Target, the glucitol/sorbitol-specific IIA component of a PTS system from Clostridia: MMKYEVTVVDIGELAKKFFNEGTVVLFSKKEMPLEMKEISVMHNGGKLYEDIKAGDKLYIGEKVYTVTAVGEKANSNLRLMGHVCLKFDNEKSAKMPGYIHLERDSEPFCIEIGQKIRVES

Starting binder, a nanobody (VHH) of 122 residues: DVQLVESGGGLVQPGGSLRLSCAASGFTDRKFLMGWFRQAPGKEREFIGAIIVGFELTFYAVSVKGRFTISRDNSKNTLYLQMNSLRPEDTAVYYCAAITVDYTRGKKTRYWGQGTLVTVSS

Modelled complex:
């Protein structure tokens, strides 16, 4: 079941540095505060049809990652602002409200303009 | 009811340091982003740096990276800006800012403090 799908429309200069740390600050371009532009992966917006939960699959283009934990405000932030902080760190417990944690593989991490970010159960 | 009150500004020599404080009070909605801006005479307000509350990620404008550090003290509901290696071009009124989110109404609101003057002069 598809829960969420957005298209990357812009990427801040500092956001690429966070990829090496396994961090993606995702934000709807329409809702994003201007000062967050440089750290954000910006998208065109989309509806969250069902809450994201541990065990769901997140796709960045063709690459897939399993959700391991979801912070208590992550789904609300995503619905209201298209905002979530993705942490590819294998953590099974979210200590920060706005995080979604995911499995991390050994492959280089890259996001490009035009790619889709999708979440499916 | 909501207040952001800056303090700690003053006159300092080039190469010196100052620590600014921003006391936050009266907030009923969750603070999402807190940060610092500055405005030099005749210029537009410039972003300095911010912290994403709850994520505790800090980020900075290129002009101050490596010299300025943002931190928070949750027990005192206070945001700090540590400014090191100050230069004359850092002279400005420094403003604390916050963005809140009302998750019930889906509304973002931005708040500003009154500002505190920092003068860097030899």
């Amino acid at each position: 079941m598809m829960k969420y799908e957005v298209t990357v429309v812009d990427i801040g200069e500092l956001a690429k540095k966070f990829f090496n740390e396994g961090t993606v600050v995702l934000f709807s371009k329409k809702e994003m505060p201007l000062e967050m532009k440089e750290i954000s992966v910006m998208h065109n917006g989309g509806k969250l049809y069902e809450d994201i939960k541990a065990g769901d699959k997140l796709y960045i283009g063709e690459k897939v990652y399993t959700v391991t934990a979801v912070g208590e405000k992550a789904n609300s932030n995503l619905r209201l602002m298209g905002h979530v902080c993705l942490k590819f760190d294998n953590e099974k417990s979210a200590k920060m409200p706005g995080y979604i944690h995911l499995e991390r593989d050994s492959e280089p991490f890259c996001i490009e303009i035009g790619q889709k970010i999708r979440v499916e159960s | 009811d909501v207040q952001l009150v800056e303090s700690g500004g003053g006159l300092v020599q080039p190469g010196g340091s100052l620590r600014l404080s921003c006391a936050a009070s009266g907030f009923t909605d969750r603070k999402f982003l807190m940060g610092w801006f500055r405005q030099a005479p005749g210029k537009e307000r410039e972003f300095i740096g911010a912290i994403i509350v709850g994520f505790e990620l800090t980020f900075y404008a290129v002009s101050v990276k490596g010299r300025f550090t943002i931190s928070r003290d949750n027990s005192k509901n206070t945001l700090y800006l540590q400014m090191n290696s100050l230069r004359p071009e850092d002279t400005a009124v420094y403003y604390c800012a916050a963005i809140t989110v009302d998750y019930t109404r889906g509304k973002k609101t931005r708040y500003w403090g009154q500002g505190t003057l920092v003068t860097v002069s030899s």

The site on the target combines helices, strands and loops. It offers nonpolar side chains, including Val25, Met36, Ile39, Leu80 and Met81, alongside acidic Glu31 and Glu35 and a polar patch of Lys73, Ser76 and Asn77. Numbering runs sequentially along each chain and follows no antibody scheme. Every structure and binding effect here is computed, not measured.

What happens with L33R/Y103A? The binder's Leu33, in CDR1, rests against target Glu35 and Met36. Its Tyr103, in CDR3, contacts target Ser76, Asn77 and Leu80, with a hydrogen bond to Asn77.

Result: A large predicted loss, so the starting design remains the running best. No reliable pose emerges. Adding charge beside a methionine and removing an aromatic ring could both be costly, but this design cannot separate them.

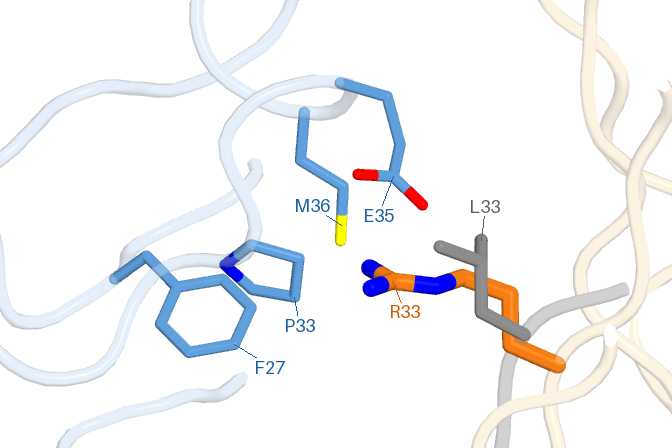
L33R laid onto the earlier design's pose, with the old side chain gray, the new one orange and target Phe27, Pro33, Glu35 and Met36 blue. In every panel, a dashed line is a polar contact in that particular model; the text goes by what most predictions agree on, which may be fewer bonds.

How does F59I fare? In CDR2, the binder's Phe59 lies against target Glu35, Met36 and Ile39.

Result: This substitution is expected to hurt badly, and the binder cannot be placed with confidence. Isoleucine is also hydrophobic, which suggests that the size and flat shape of the ring matter.

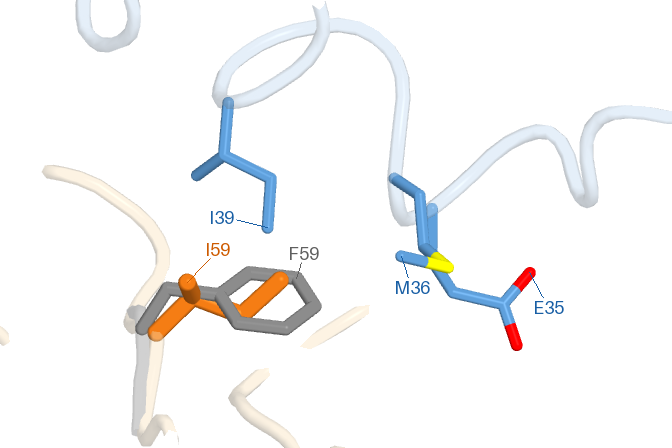
F59I laid onto the earlier design's pose, beside target Glu35, Met36 and Ile39.

What does R110H do? The binder's Arg110, in CDR3, forms a salt bridge with target Glu35.

Result: A predicted loss, with no dependable pose. Histidine is shorter and mostly uncharged, so it probably cannot maintain the bridge.

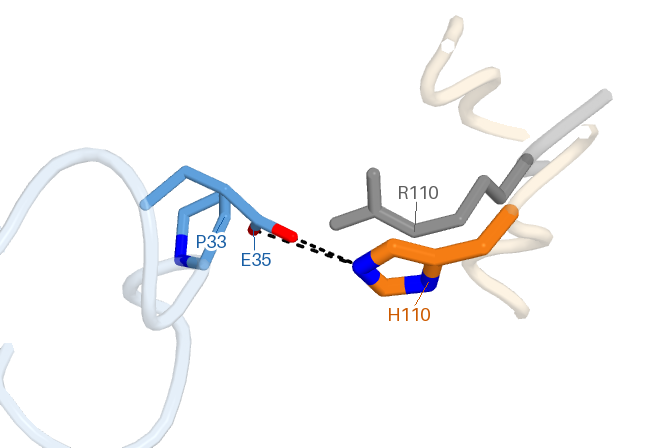
R110H with target Pro33 and Glu35.

What follows from V101P? Val101 of the binder's CDR3 sits against target Met81.

Result: Proline is expected to hurt. The new contacts are uncertain, but proline restricts the backbone and removes its amide hydrogen, which may distort the loop.

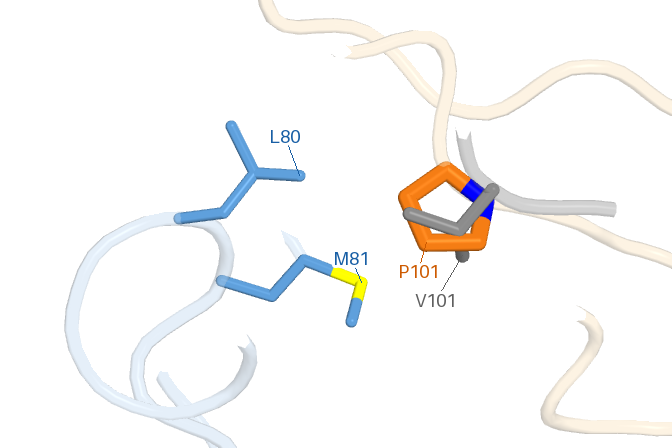
V101P with target Leu80 and Met81.

How does I52S/I99V compare? The binder's Ile52, in CDR2, touches target Met36, while its Ile99, in CDR3, touches target Pro33.

Result: Predicted binding is about unchanged, and the pair is not kept. Ser52 has no stable partner, Val99 only grazes target Glu35, and the binder's Phe32 loses contact with target Met36. The contacts do not explain why this reduced packing is tolerated.

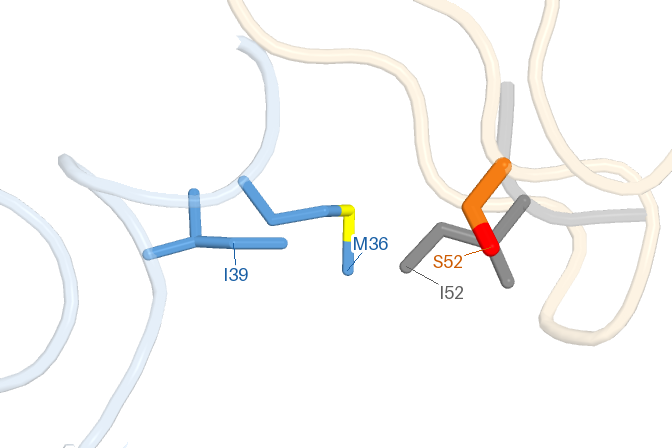
I52S with target Met36 and Ile39.

What is the effect of G106N? The binder's Gly106, in CDR3, makes only glancing contact with target Leu80.

Result: The prediction is a loss, without a trustworthy pose. The loop may depend on glycine's small size or on backbone angles that other residues adopt less easily.

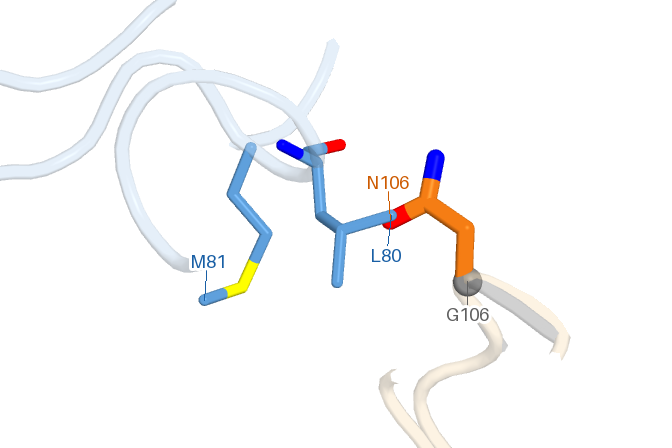
G106N laid onto the earlier design's pose, near target Leu80 and Met81.

What about L33H? This replaces only the binder leucine that lies against target Glu35 and Met36.

Result: A large loss is predicted, and the binding pose is unresolved. Both designs that put a more polar residue here fare poorly, consistent with a need for an aliphatic side chain beside target Met36.

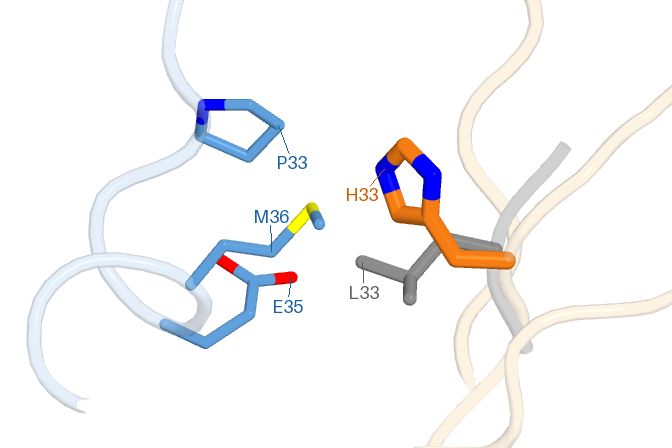
L33H laid onto the earlier design's pose, with target Pro33, Glu35 and Met36.

Where does E56G lead? The binder's Glu56, in CDR2, leans on target Met96.

Result: A predicted gain makes this design the running best. Gly56 scarcely reaches that methionine, so added packing is not the explanation. Removing a charge beside a nonpolar residue, or freeing the loop's backbone, may be responsible.

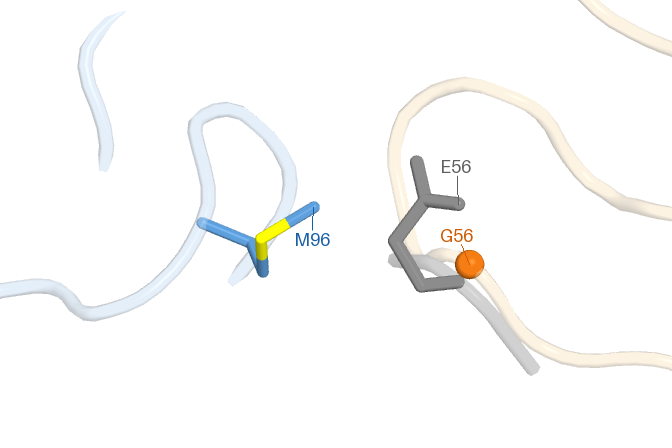
E56G with target Met96.

How does F59Y perform on this background? It adds a hydroxyl to the binder ring that contacts target Glu35, Met36 and Ile39.

Result: The addition is expected to hurt greatly, and no convincing pose is found. The hydroxyl may lack room, or become buried without a hydrogen-bond partner.

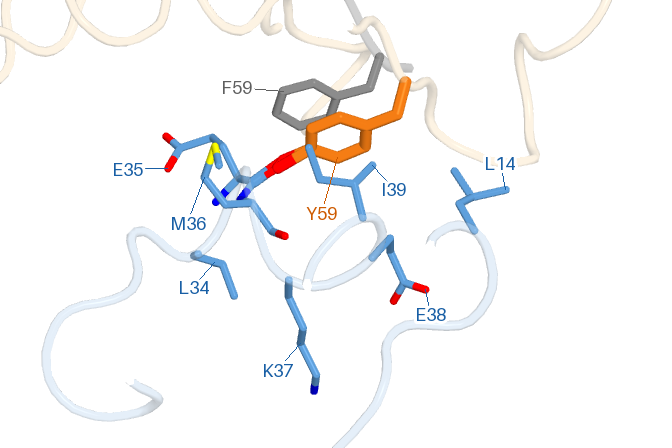
F59Y with target residues including Leu14, Glu35, Met36 and Ile39.

What comes of F55A/K108Q? In the running best, Phe55 of CDR2 contacts target Val25, His83, Cys85, Gly98 and Tyr99. Lys108 of CDR3 makes a salt bridge with target Glu31, hydrogen-bonds to its backbone and touches target Met81.

Result: The pair brings a large predicted gain and joins E56G in the running best. Ala55 still touches target Cys85 and Tyr99, with a backbone hydrogen bond to the latter. Gln108 gives up the salt bridge but retains the other contacts. The binder's Gly54 gains a backbone-to-backbone hydrogen bond with target Gly98, while its Phe59 leaves target Glu35. A smaller residue at 55 may let CDR2 settle closer, although neither substitution can be credited separately.

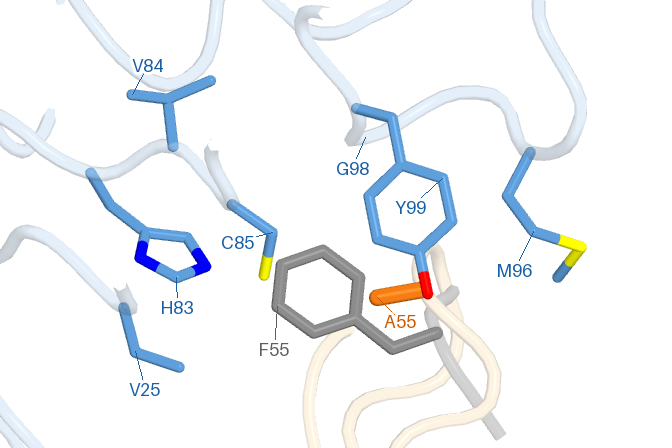
F55A with target residues including Val25, His83, Cys85, Gly98 and Tyr99.

What does G106F change? A ring replaces the binder glycine that just brushes target Leu80.

Result: A large predicted loss. Phe106 does pack against that leucine, so an added contact is no guarantee of improvement. With asparagine also disfavored, the likelier requirement is glycine's compactness or backbone freedom.

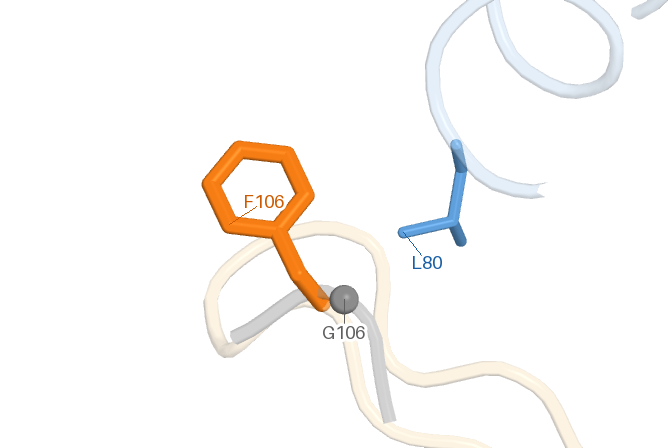
G106F with target Leu80.

How does G54D turn out? The binder's Gly54, in CDR2, meets target Gly98 through a hydrogen bond between their backbones.

Result: Aspartate is expected to help, and it is carried into the running best. Asp54 preserves the backbone bond, rests against target Lys73 and hydrogen-bonds to target Asn77, as the binder's Arg30 now does too. These polar contacts plausibly outweigh the packing lost between binder Phe32 and target Met36 and His83, and between binder Tyr103 and target Ser76.

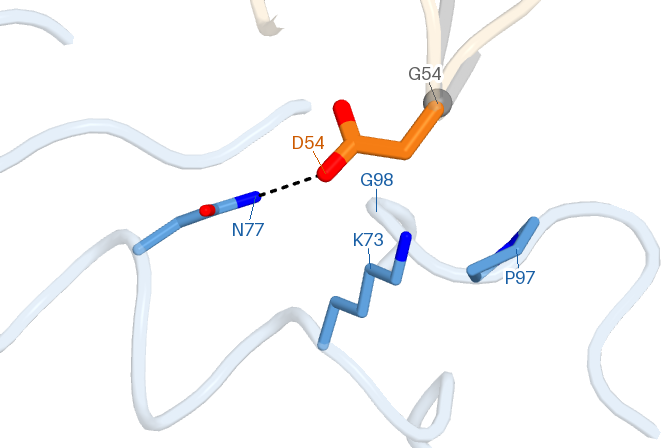
G54D with target Lys73, Asn77, Pro97 and Gly98.

What happens when R30D reverses a charge? The binder's Arg30, in CDR1, hydrogen-bonds to target Ser76 and Asn77 and lies against target Lys73, which is also positive.

Result: Little changes in predicted binding, so Arg30 stays. Asp30 forms a salt bridge with target Lys73 but lacks the hydrogen bonds, and packing shifts elsewhere in CDR1 and CDR3. The gains and losses appear to cancel.

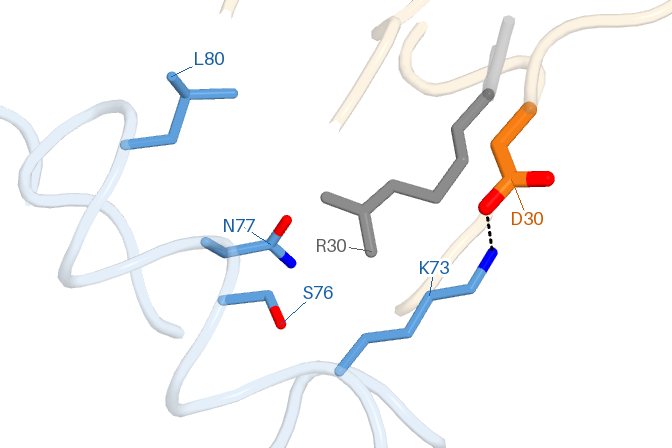
R30D with target Lys73, Ser76, Asn77 and Leu80.

How does I52V/R110L fare? The binder's Ile52 now contacts target Val25 and Met36, and its Arg110 still pairs with target Glu35.

Result: Together they are expected to hurt severely. Val52 only skims the target, and Leu110 finds no lasting contact. Target Glu35 shifts its packing from binder Leu33 to binder Phe37 and Phe59. The missing salt bridge is the likelier cause, given the loss with R110H and the neutral design containing I52S, but neither substitution is isolated here.

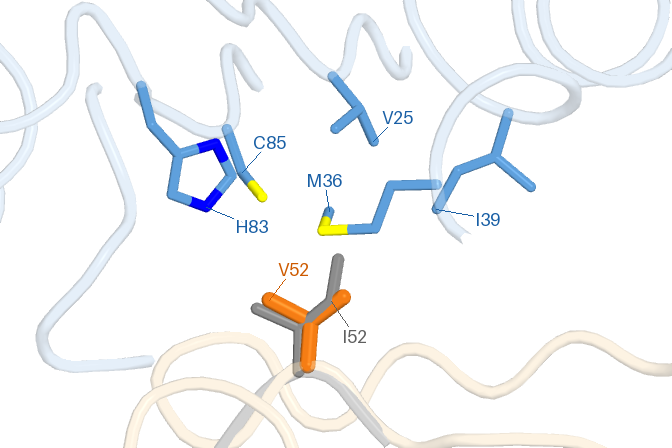
I52V with target Val25, Met36, Ile39, His83 and Cys85.

What is the effect of F59S? In the running best, Phe59 lies against target Met36 and Ile39.

Result: The predicted loss is large. Ser59 reaches only Ile39, the binder's Leu57 parts from target Phe18, and its Phe37 meets target Glu35. Serine is probably too small and polar to cover this hydrophobic surface.

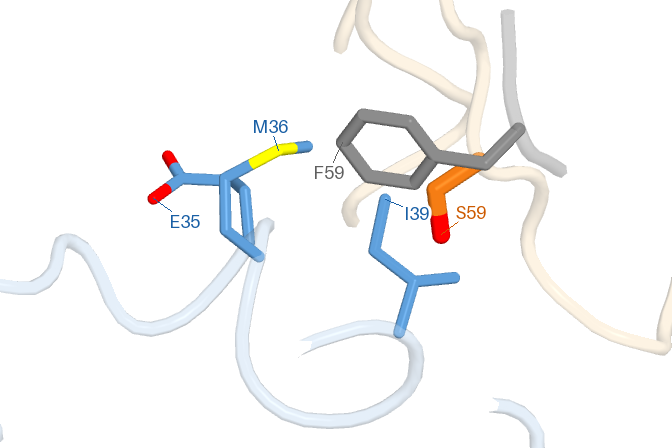
F59S with target Glu35, Met36 and Ile39.

What does V53I do? The binder's Val53, in CDR2, has only marginal contact with target Met96.

Result: The prediction is essentially level, and valine is retained. Ile53 is just as peripheral, so its extra carbon seems to find nothing useful to pack against.

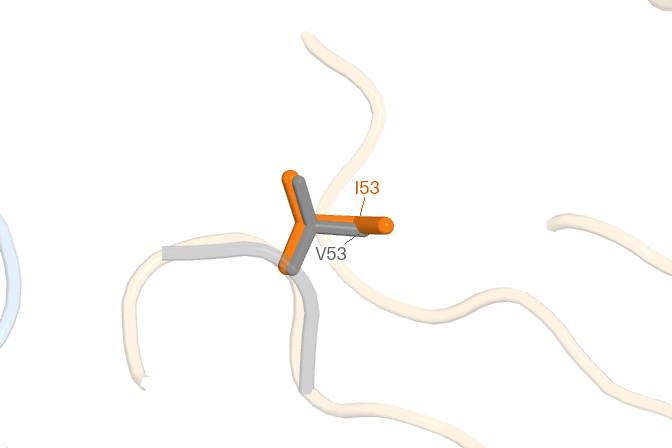
V53I, with no target residue close enough to be drawn.

How does D54E compare? The binder's Asp54 touches target Lys73 and hydrogen-bonds to target Asn77 and, through the backbone, Gly98.

Result: No appreciable change is predicted, and Asp54 stays. Glu54 keeps these interactions and also reaches target Pro97, while binder Ile52 picks up target Cys85. Either length of acidic side chain appears to suit the site.

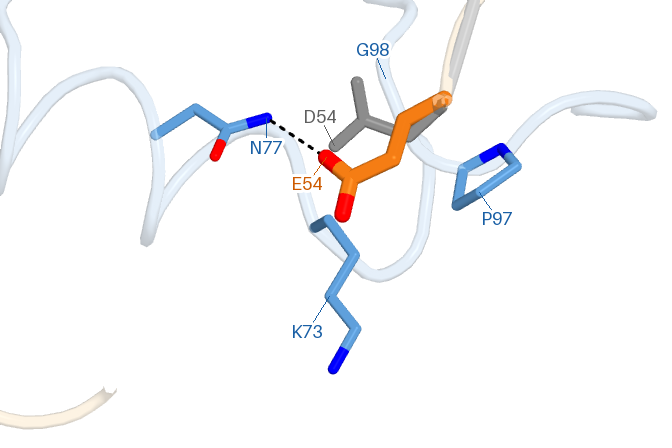
D54E with target Lys73, Asn77, Pro97 and Gly98.

What follows from D54T/F59R? The binder's Asp54 engages target Lys73, Asn77 and Gly98, and its Phe59 covers target Met36 and Ile39.

Result: This design shows a large predicted loss. Thr54 exchanges the aspartate's partners for packing and a hydrogen bond with target His83, and Arg59 retains only target Ile39. The binder's Arg30 also loses its bond to target Asn77. Other replacements of Phe59 suggest that losing the ring could suffice, though the disrupted polar contacts may contribute.

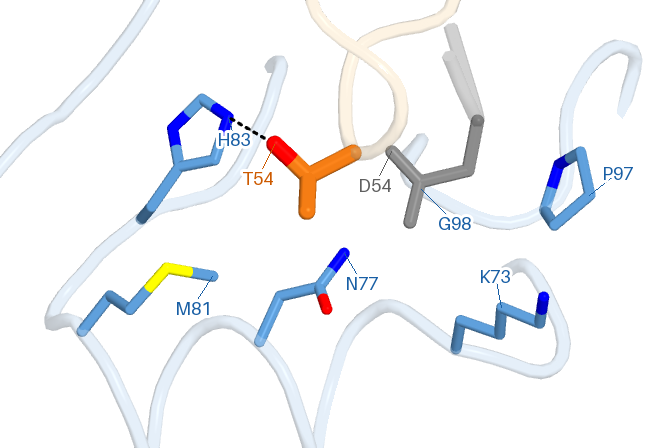
D54T with target Lys73, Asn77, Met81, His83, Pro97 and Gly98.

The best design overall carries G54D/F55A/E56G/K108Q, with a confidently modelled interface and a large predicted gain over the start: DVQLVESGGGLVQPGGSLRLSCAASGFTDRKFLMGWFRQAPGKEREFIGAIIVDAGLTFYAVSVKGRFTISRDNSKNTLYLQMNSLRPEDTAVYYCAAITVDYTRGKQTRYWGQGTLVTVSS

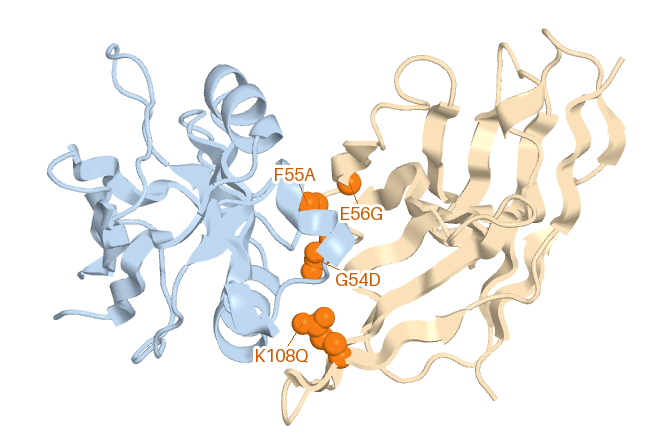
The whole final complex, with the target pale blue, the binder pale orange and the side chains that differ from the start as orange spheres.

Against this target, the predictions favor closely fitted hydrophobic side chains over the helix bearing Met36 and Ile39. The clearest preference is phenylalanine at binder position 59, where isoleucine, tyrosine and serine each bring a large predicted loss. Leucine is favored at binder position 33, and arginine at 110, where it can pair with target Glu35.

In the binder's CDR2, they favor an acidic residue at 54, facing target Lys73 and Asn77, and glycine at 56, with backbone hydrogen bonds linking the loop to target Gly98 and Tyr99. Alanine at binder position 55 and glutamine at 108 are supported as a pair. Binder positions 30 and 53 tolerate the alternatives tried, as do 52 and 99 in the I52S/I99V combination.

The predictions argue against polar or charged replacements for the binder's Leu33 and Phe59, loss of its Arg110 salt bridge, proline in place of its Val101, and added bulk at its Gly106, even when that bulk makes a new contact.